Mutating a minibinder against a nucleotidyltransferase-like protein

The target is a nucleotidyltransferase-like protein from Betaproteobacteria.

Target sequence: MTEFHTLYLPEKYAEQVRDLLQKHIPEAEVWAYGSRVRGDFYDASDLDLVARFPSTKKRDVFRLCAMAEAFQESNLPIIVQIIDWDGIPNSFREEILAKYVVVQKGAGDAMD

Starting binder: QSPEAIAKDPKQIFLAQTIGRLFFASGEPKNEEEATRMVSEYLKMRHPERTDDQAAVMRGMIVDEVKRLWANQ

A model of the two together, with the target as the first chain:
């Protein structure tokens, strides 16, 4: 039985986040982690995201950077931080795997 | 926004650090020369309205962050 975790983020902001992710990295599966998933957040807490790219698609650092700029240019009242799954240590991956929420499935159920 | 103002703007400094971390994590630039070239290409694509002096300030901040991360790994 799979546990569902909650993303503690007002839906209006979650929608904006999903729209920007879909515009910039539609091929990636994106997970939220950190305080807004654990439940120990403040109103101003960052939204922590990690992008996982399918092995059949080259990740594009330019698009990741453009997306980071787009989040900062947006009207979102919080900082959105996004990292690349392939660029973090295994200990950090294990920490994220302990508790996360899928925000975007990506372009073909790459994680199935 | 003048080059001097970009260098002091907290939002631009934070963004430069974010972009630098993304380039570092990608593993794509292997040295300062490649980082300078790739960051220049990115900034030209994303911010074509910037003057060369404006772009150079932002590029310097981004490349400095990449170099800082290389030195600390």
């Amino acid at each position: 039985m799979t546990e569902f975790h909650t993303l503690y983020l007002p839906e209006k902001y979650a929608e904006q986040v999903r729209d920007l992710l879909q515009k910039h990295i539609p091929e990636a599966e994106v997970w939220a982690y950190g305080s807004r998933v654990r439940g120990d957040f403040y109103d101003a807490s960052d939204l922590d995201l990690v992008a996982r790219f399918p092995s059949t698609k080259k990740r594009d650092v330019f698009r990741l950077c453009a997306m980071a700029e787009a989040f900062q240019e947006s009207n979102l009242p919080i900082i959105v931080q996004i990292i690349d799954w392939d660029g973090i240590p295994n200990s950090f991956r294990e920490e994220i795997l302990a508790k996360y929420v899928v925000v975007q499935k990506g372009a073909g159920d790459a994680m199935d | 926004q003048s080059p001097e103002a970009i260098a002091k703007d907290p939002k631009q400094i934070f963004l430069a650090q974010t972009i630098g971390r993304l380039f570092f994590a990608s593993g794509e630039p292997k040295n300062e020369e490649e980082a300078t070239r790739m960051v220049s290409e990115y900034l030209k694509m994303r911010h074509p309205e910037r003057t060369d002096d404006q772009a150079a300030v932002m590029r310097g901040m981004i490349v400095d962050e990449v170099k800082r991360l290389w030195a600390n790994q």

All structures and changes in binding described here come from computation, not measurement.

1. In the starting binder, our current lead, Leu22 packs against target Leu64 and Cys65, while Ser26 touches Val61 and hydrogen-bonds to Arg59 through the backbone. How does mutating leucine 22 to lysine and serine 26 to glutamate affect the design? Result: It probably underperforms the lead by far. Lys22 bonds to the Ile82 backbone but leaves Leu64; Glu26 pairs with Arg59 but lies near negative Asp84. Charge on a nonpolar patch or repulsion could be responsible.

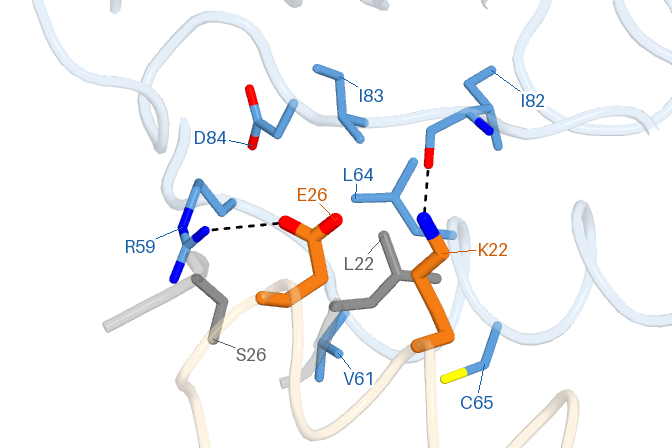
Leucine 22 to lysine and serine 26 to glutamate, with old side chains gray, new ones orange and target residues, including Arg59, Leu64 and Asp84, blue. Throughout, dashed lines are the polar contacts of just the one model drawn; a bond that most other predictions lack is treated as absent in the text.

2. Binder Tyr42 packs and hydrogen-bonds along the target helix bearing Phe62, Cys65, Ala66 and Glu69. What does tyrosine 42 to arginine do to binding? Result: It is predicted to erode it. Arg42 forms a salt bridge with Glu69, but binder Arg46 loses its hold on Glu69 and Glu73. Neighboring positive charges may interfere with each other.

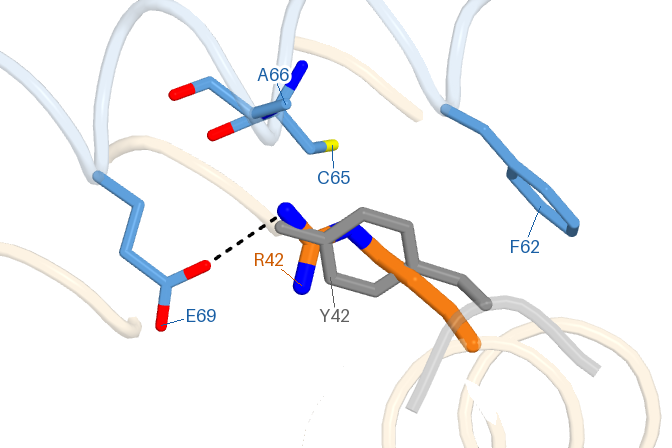
Tyrosine 42 to arginine, near target Phe62, Cys65 and Glu69.

3. Binder Ile19 rests on target Cys65 and Glu69. Is isoleucine 19 to alanine positive, negative or null for affinity? Result: Null, most likely. Alanine only grazes Cys65, suggesting that isoleucine's packing contributes little.

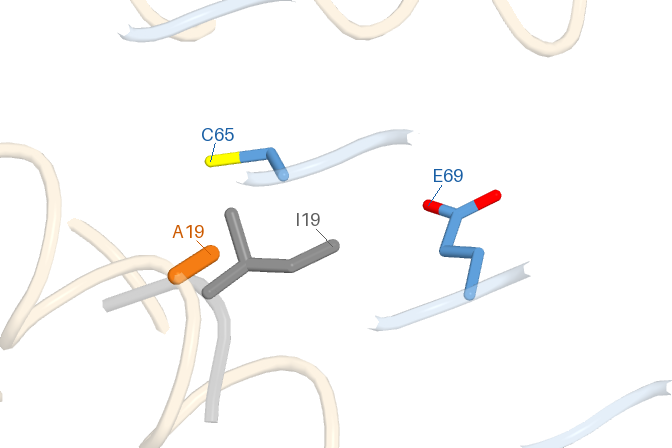
Isoleucine 19 to alanine, near target Cys65 and Glu69.

4. Binder Leu15 lies against target Glu69 and Gln72, and Tyr42 also reaches Glu69. With leucine 15 to glutamate and tyrosine 42 to methionine, is binding stronger or weaker? Result: Much weaker, by prediction. Met42 keeps Phe62 and Cys65 but loses the hydrogen bonds. Glu15 puts like charge beside Glu69, a plausible cause that this pair cannot isolate.

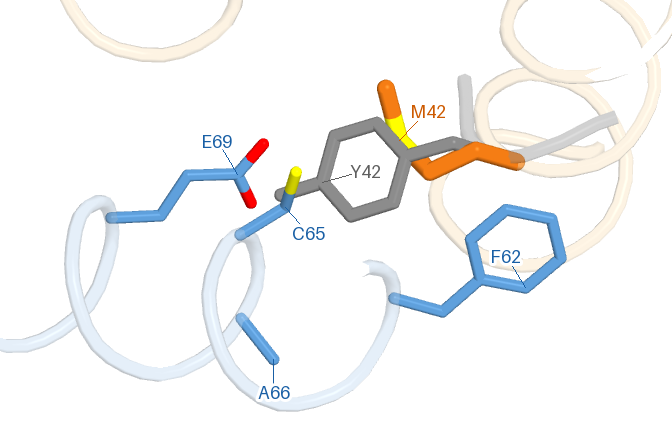
Tyrosine 42 to methionine, near target Phe62, Cys65 and Glu69.

5. Binder Tyr42 hydrogen-bonds to target Glu69 and the backbone of Cys65 and Ala66. Does tyrosine 42 to alanine strengthen the binder's hold? Result: No, predicted binding stays roughly where it was. Ala42 touches only Phe62, so those bonds seem dispensable, though new contacts elsewhere may compensate.

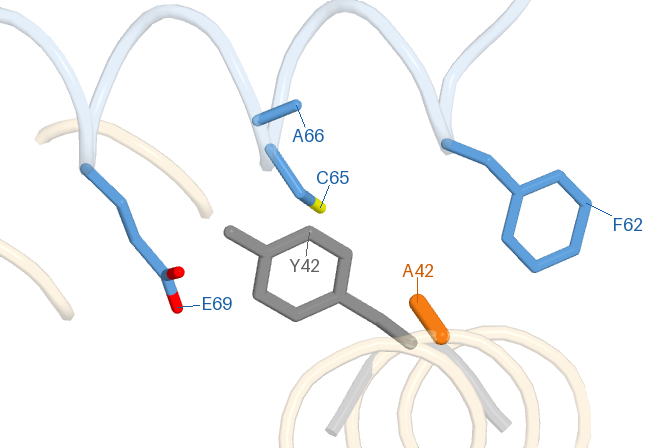
Tyrosine 42 to alanine, near target Phe62, Cys65 and Ala66.

6. The lead retains Tyr42, spanning target Phe62 to Glu69. Gain, loss or no change from tyrosine 42 to asparagine? Result: No real change is expected. Asn42 packs on Phe62 and Cys65 without hydrogen-bonding to the target, so the ring appears optional.

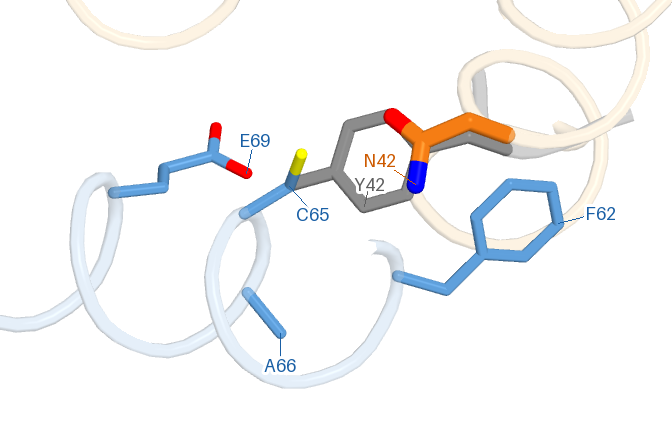
Tyrosine 42 to asparagine, near target Phe62, Cys65 and Glu69.

7. Binder Phe23 sits against target Val61, Phe62 and Cys65. How does the phenylalanine 23 to tyrosine variant compare with the current lead? Result: It probably matches it. Tyr23 loses Phe62 but still covers Val61 and Cys65, which apparently suffices.

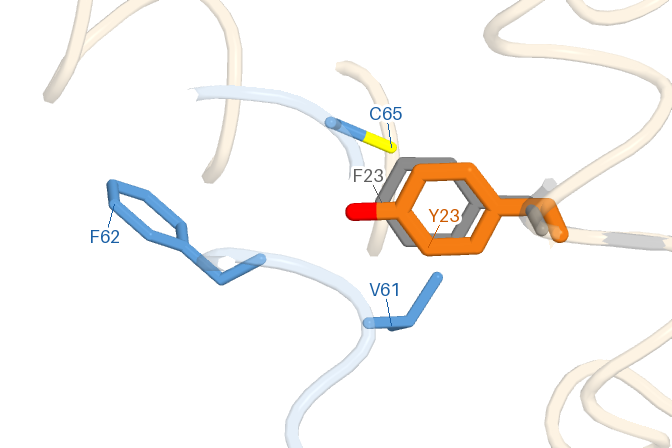
Phenylalanine 23 to tyrosine, near target Val61, Phe62 and Cys65.

8. Binder Ile19 contacts target Cys65 and Glu69, while the loop residue Gly27 brushes Arg59. How do isoleucine 19 to phenylalanine and glycine 27 to aspartate change binding? Result: They are predicted to leave it about as is. Phe19 keeps isoleucine's partners and Asp27 finds no lasting one, so neither seems to add much.

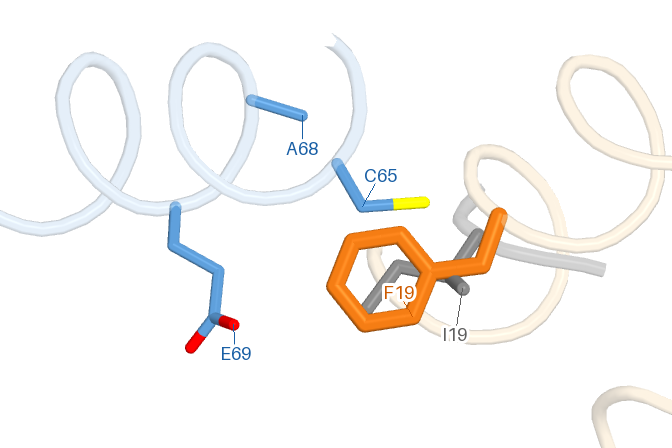
Isoleucine 19 to phenylalanine, near target Cys65, Ala68 and Glu69.

9. Binder Tyr42 offers its hydroxyl to target Glu69. How does tyrosine 42 to serine rate for affinity? Result: Most likely null. Serine's hydroxyl does not reproduce that bond, and only Phe62 packing remains. As with alanine, a small uncharged residue seems adequate.

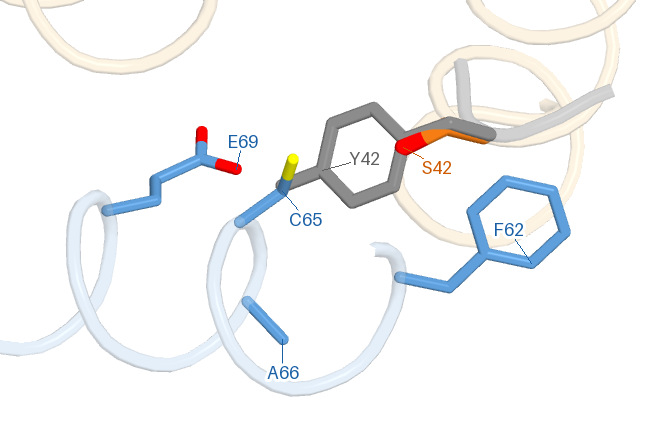
Tyrosine 42 to serine, near target Phe62 and Glu69.

10. Binder Leu15 covers target Glu69 and Gln72, and Phe23 covers Val61, Phe62 and Cys65. Is the variant with leucine 15 to arginine and phenylalanine 23 to glycine a stronger or weaker binder? Result: Far weaker in the prediction, which cannot place it reliably on the target. Both mutations remove hydrophobic side chains, and glycine may also loosen the helix; their shares are unknown.

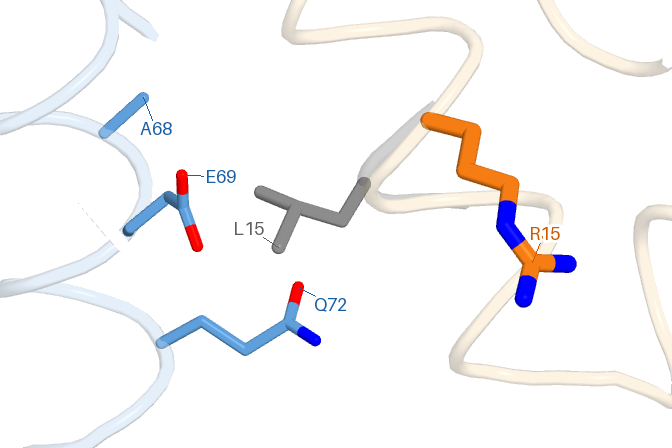
Leucine 15 to arginine, laid onto the lead's pose near target Ala68, Glu69 and Gln72.

11. Binder Phe14 packs against Ile79 in a target loop. Does phenylalanine 14 to leucine tighten the hold? Result: No, modelled binding stays about level. Leucine keeps the contact, suggesting that a nonaromatic hydrophobic residue serves equally well.

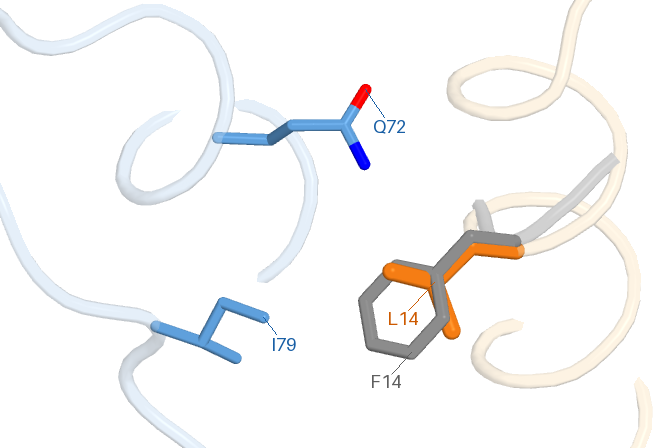
Phenylalanine 14 to leucine, near target Gln72 and Ile79.

12. Binder Ile19 meets target Cys65 and Glu69, whereas Val57, on another helix, has no stable target contact. Gain, loss or no change from isoleucine 19 to histidine with valine 57 to alanine? Result: Essentially no predicted change. His19 keeps the same partners and Ala57 stays out of the interface, so position 19 appears accommodating.

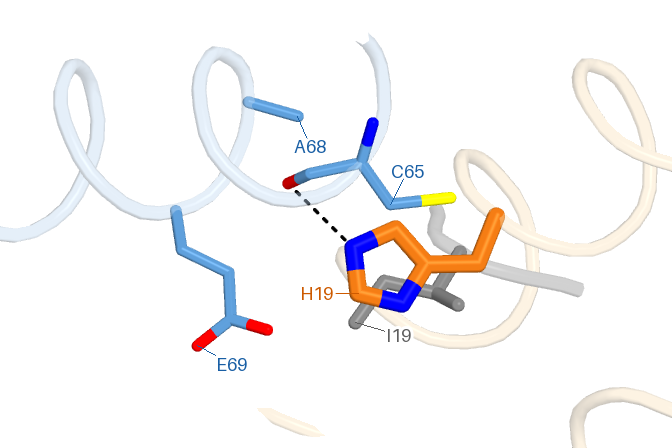
Isoleucine 19 to histidine, near target Cys65, Ala68 and Glu69.

13. Binder Arg21 skims target Gln81, and Leu22 packs on Leu64 and Cys65. How does a variant with arginine 21 to leucine and leucine 22 to phenylalanine compare with the lead? Result: It probably outperforms it, and becomes the current lead. Leu21 packs on Ile83 and Gly87, while Phe22 adds Ile82 and Asp84. Binder Phe24 and Ala25 also gain contacts nearby. Extending nonpolar packing onto the target's strand likely helps, though neither mutation can be credited alone.

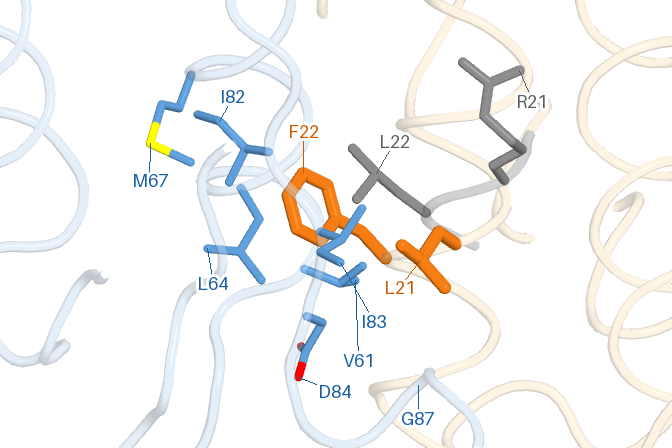
Arginine 21 to leucine and leucine 22 to phenylalanine, near target Leu64, Ile82, Ile83 and Gly87.

14. In the current lead, Ile19 packs only on target Cys65. What does isoleucine 19 to methionine do to binding? Result: It is predicted to boost it, and this variant becomes the lead, keeping Leu21 and Phe22. Met19 reaches Glu69 as well. Its flexible chain may fit better, but contacts alone do not explain the gain, since phenylalanine and histidine touched the same residues in the starting binder without benefit.

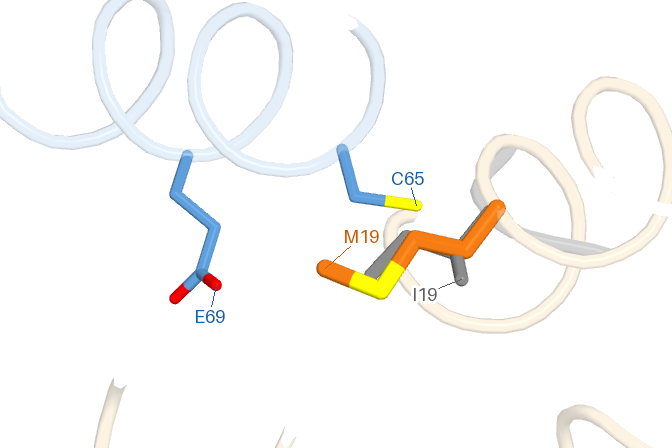
Isoleucine 19 to methionine, near target Cys65 and Glu69.

15. Binder Leu15 now nestles against target Ala68, Glu69 and Gln72. Is leucine 15 to arginine, by itself, positive, negative or null for affinity? Result: Strongly negative, most likely. Arg15 forms salt bridges with Glu69 and Glu73 and a hydrogen bond to Gln72, but abandons Ala68. Exposed polar bonds compete with water and apparently cannot replace leucine's packing.

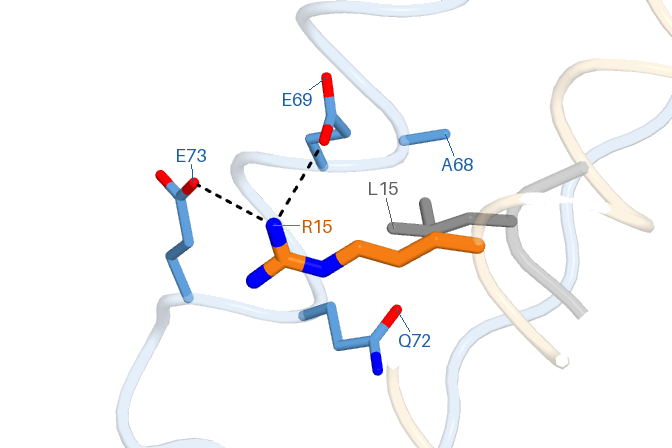
Leucine 15 to arginine, near target Ala68, Glu69, Gln72 and Glu73.

16. Binder Tyr42 packs on target Phe62 and Cys65 and bonds to Glu69 and the Ala66 backbone. Does tyrosine 42 to methionine alone make binding stronger or weaker? Result: Neither; it is computed to be about equal. Met42 preserves the packing without the bonds. This points to Glu15 as the problem in variant 4, although the lead has since changed.

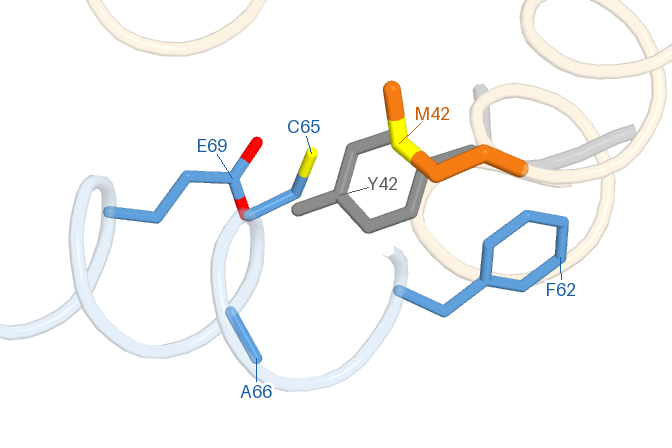
Tyrosine 42 to methionine, near target Phe62, Cys65 and Ala66.

17. Binder Phe23 contacts target Val61, Phe62 and Cys65, and Met45 also touches Phe62. Do phenylalanine 23 to isoleucine and methionine 45 to phenylalanine strengthen the hold? Result: No, expected binding hardly moves. Ile23 just grazes Val61, and Phe45 has no persistent target contact. The lost packing is evidently not essential in this lead, for reasons the contacts leave unclear.

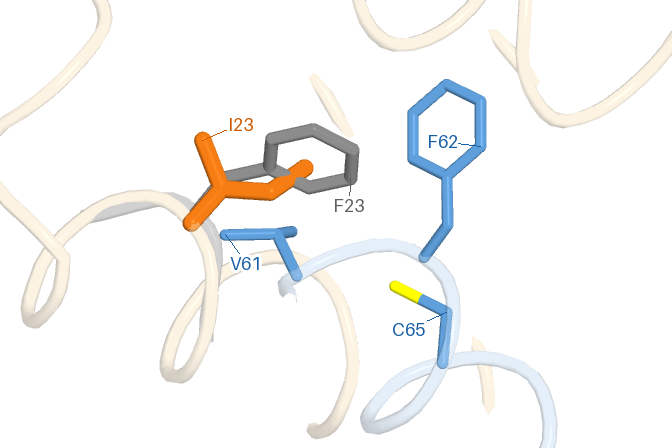
Phenylalanine 23 to isoleucine, near target Val61, Phe62 and Cys65.

18. The lead keeps Leu15 against target Ala68, Glu69 and Gln72. Gain, loss or no change from leucine 15 to serine? Result: A large predicted loss. Serine scarcely reaches these residues, and binder Lys11 loses its backbone hydrogen bond to Gln72. Since small and charged replacements both fare poorly, leucine's hydrophobic bulk probably matters.

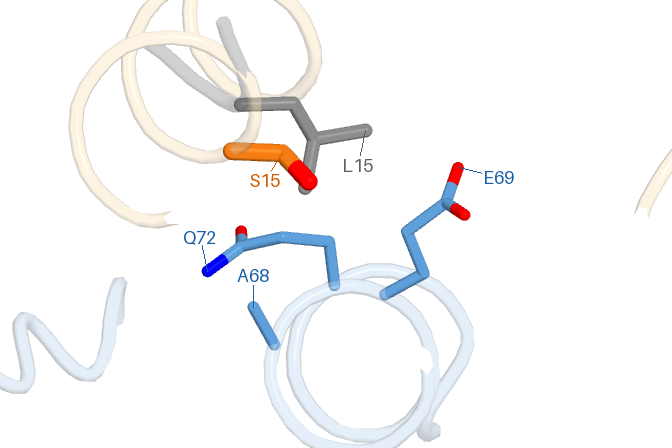
Leucine 15 to serine, near target Ala68, Glu69 and Gln72.

19. Binder Phe23 lies on target Val61, Phe62 and Cys65, and Glu28 forms a salt bridge with Lys58. How do phenylalanine 23 to serine and glutamate 28 to phenylalanine affect the design? Result: It probably falls far below the lead, and no dependable bound arrangement emerges. Losing hydrophobic bulk at 23, losing the salt bridge, or both could explain this.

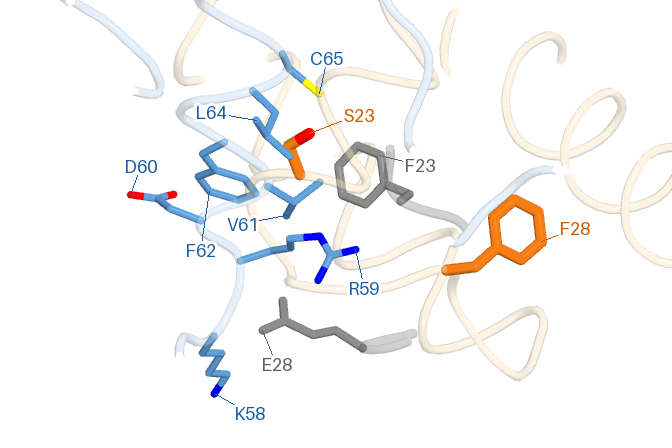
Phenylalanine 23 to serine and glutamate 28 to phenylalanine, laid onto the lead's pose near target Lys58, Val61 and Phe62.

The best design overall is variant 14, which carries isoleucine 19 to methionine, arginine 21 to leucine and leucine 22 to phenylalanine. It is predicted to bind far better than the start, with a confidently modelled interface.

Final binder: QSPEAIAKDPKQIFLAQTMGLFFFASGEPKNEEEATRMVSEYLKMRHPERTDDQAAVMRGMIVDEVKRLWANQ

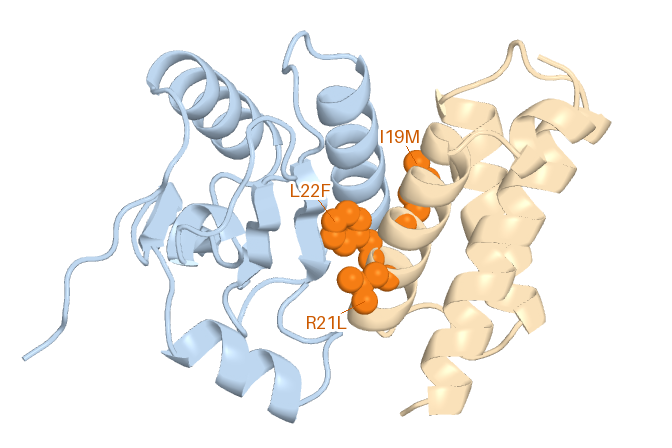
The final complex, with the target pale blue, the binder pale orange and side chains that differ from the start as orange spheres.

Against this target, the predictions favor hydrophobic packing along one binder helix. Leu15, against target Ala68, Glu69 and Gln72, is the clearest requirement. Leu21 and Phe22 together extend coverage from target Leu64 to Ile82, Ile83, Asp84 and Gly87, and methionine is preferred at 19, over Cys65 and Glu69. Binder position 23 seems to need a sizable, largely nonpolar side chain, although glycine and serine were tried only alongside other mutations.

Elsewhere the predictions allow more freedom. Binder position 14 accepts phenylalanine or leucine against target Ile79, and 42 accepts every uncharged residue tried. At the edges, the final design pairs Glu28 with target Lys58 and Arg46 with target Glu69 and Glu73, though their value is not tested separately. The predictions argue against small polar or charged residues at 15, arginine at 42, and the combination of Lys22 and Glu26. Here, trading packing for a new salt bridge brings no predicted benefit.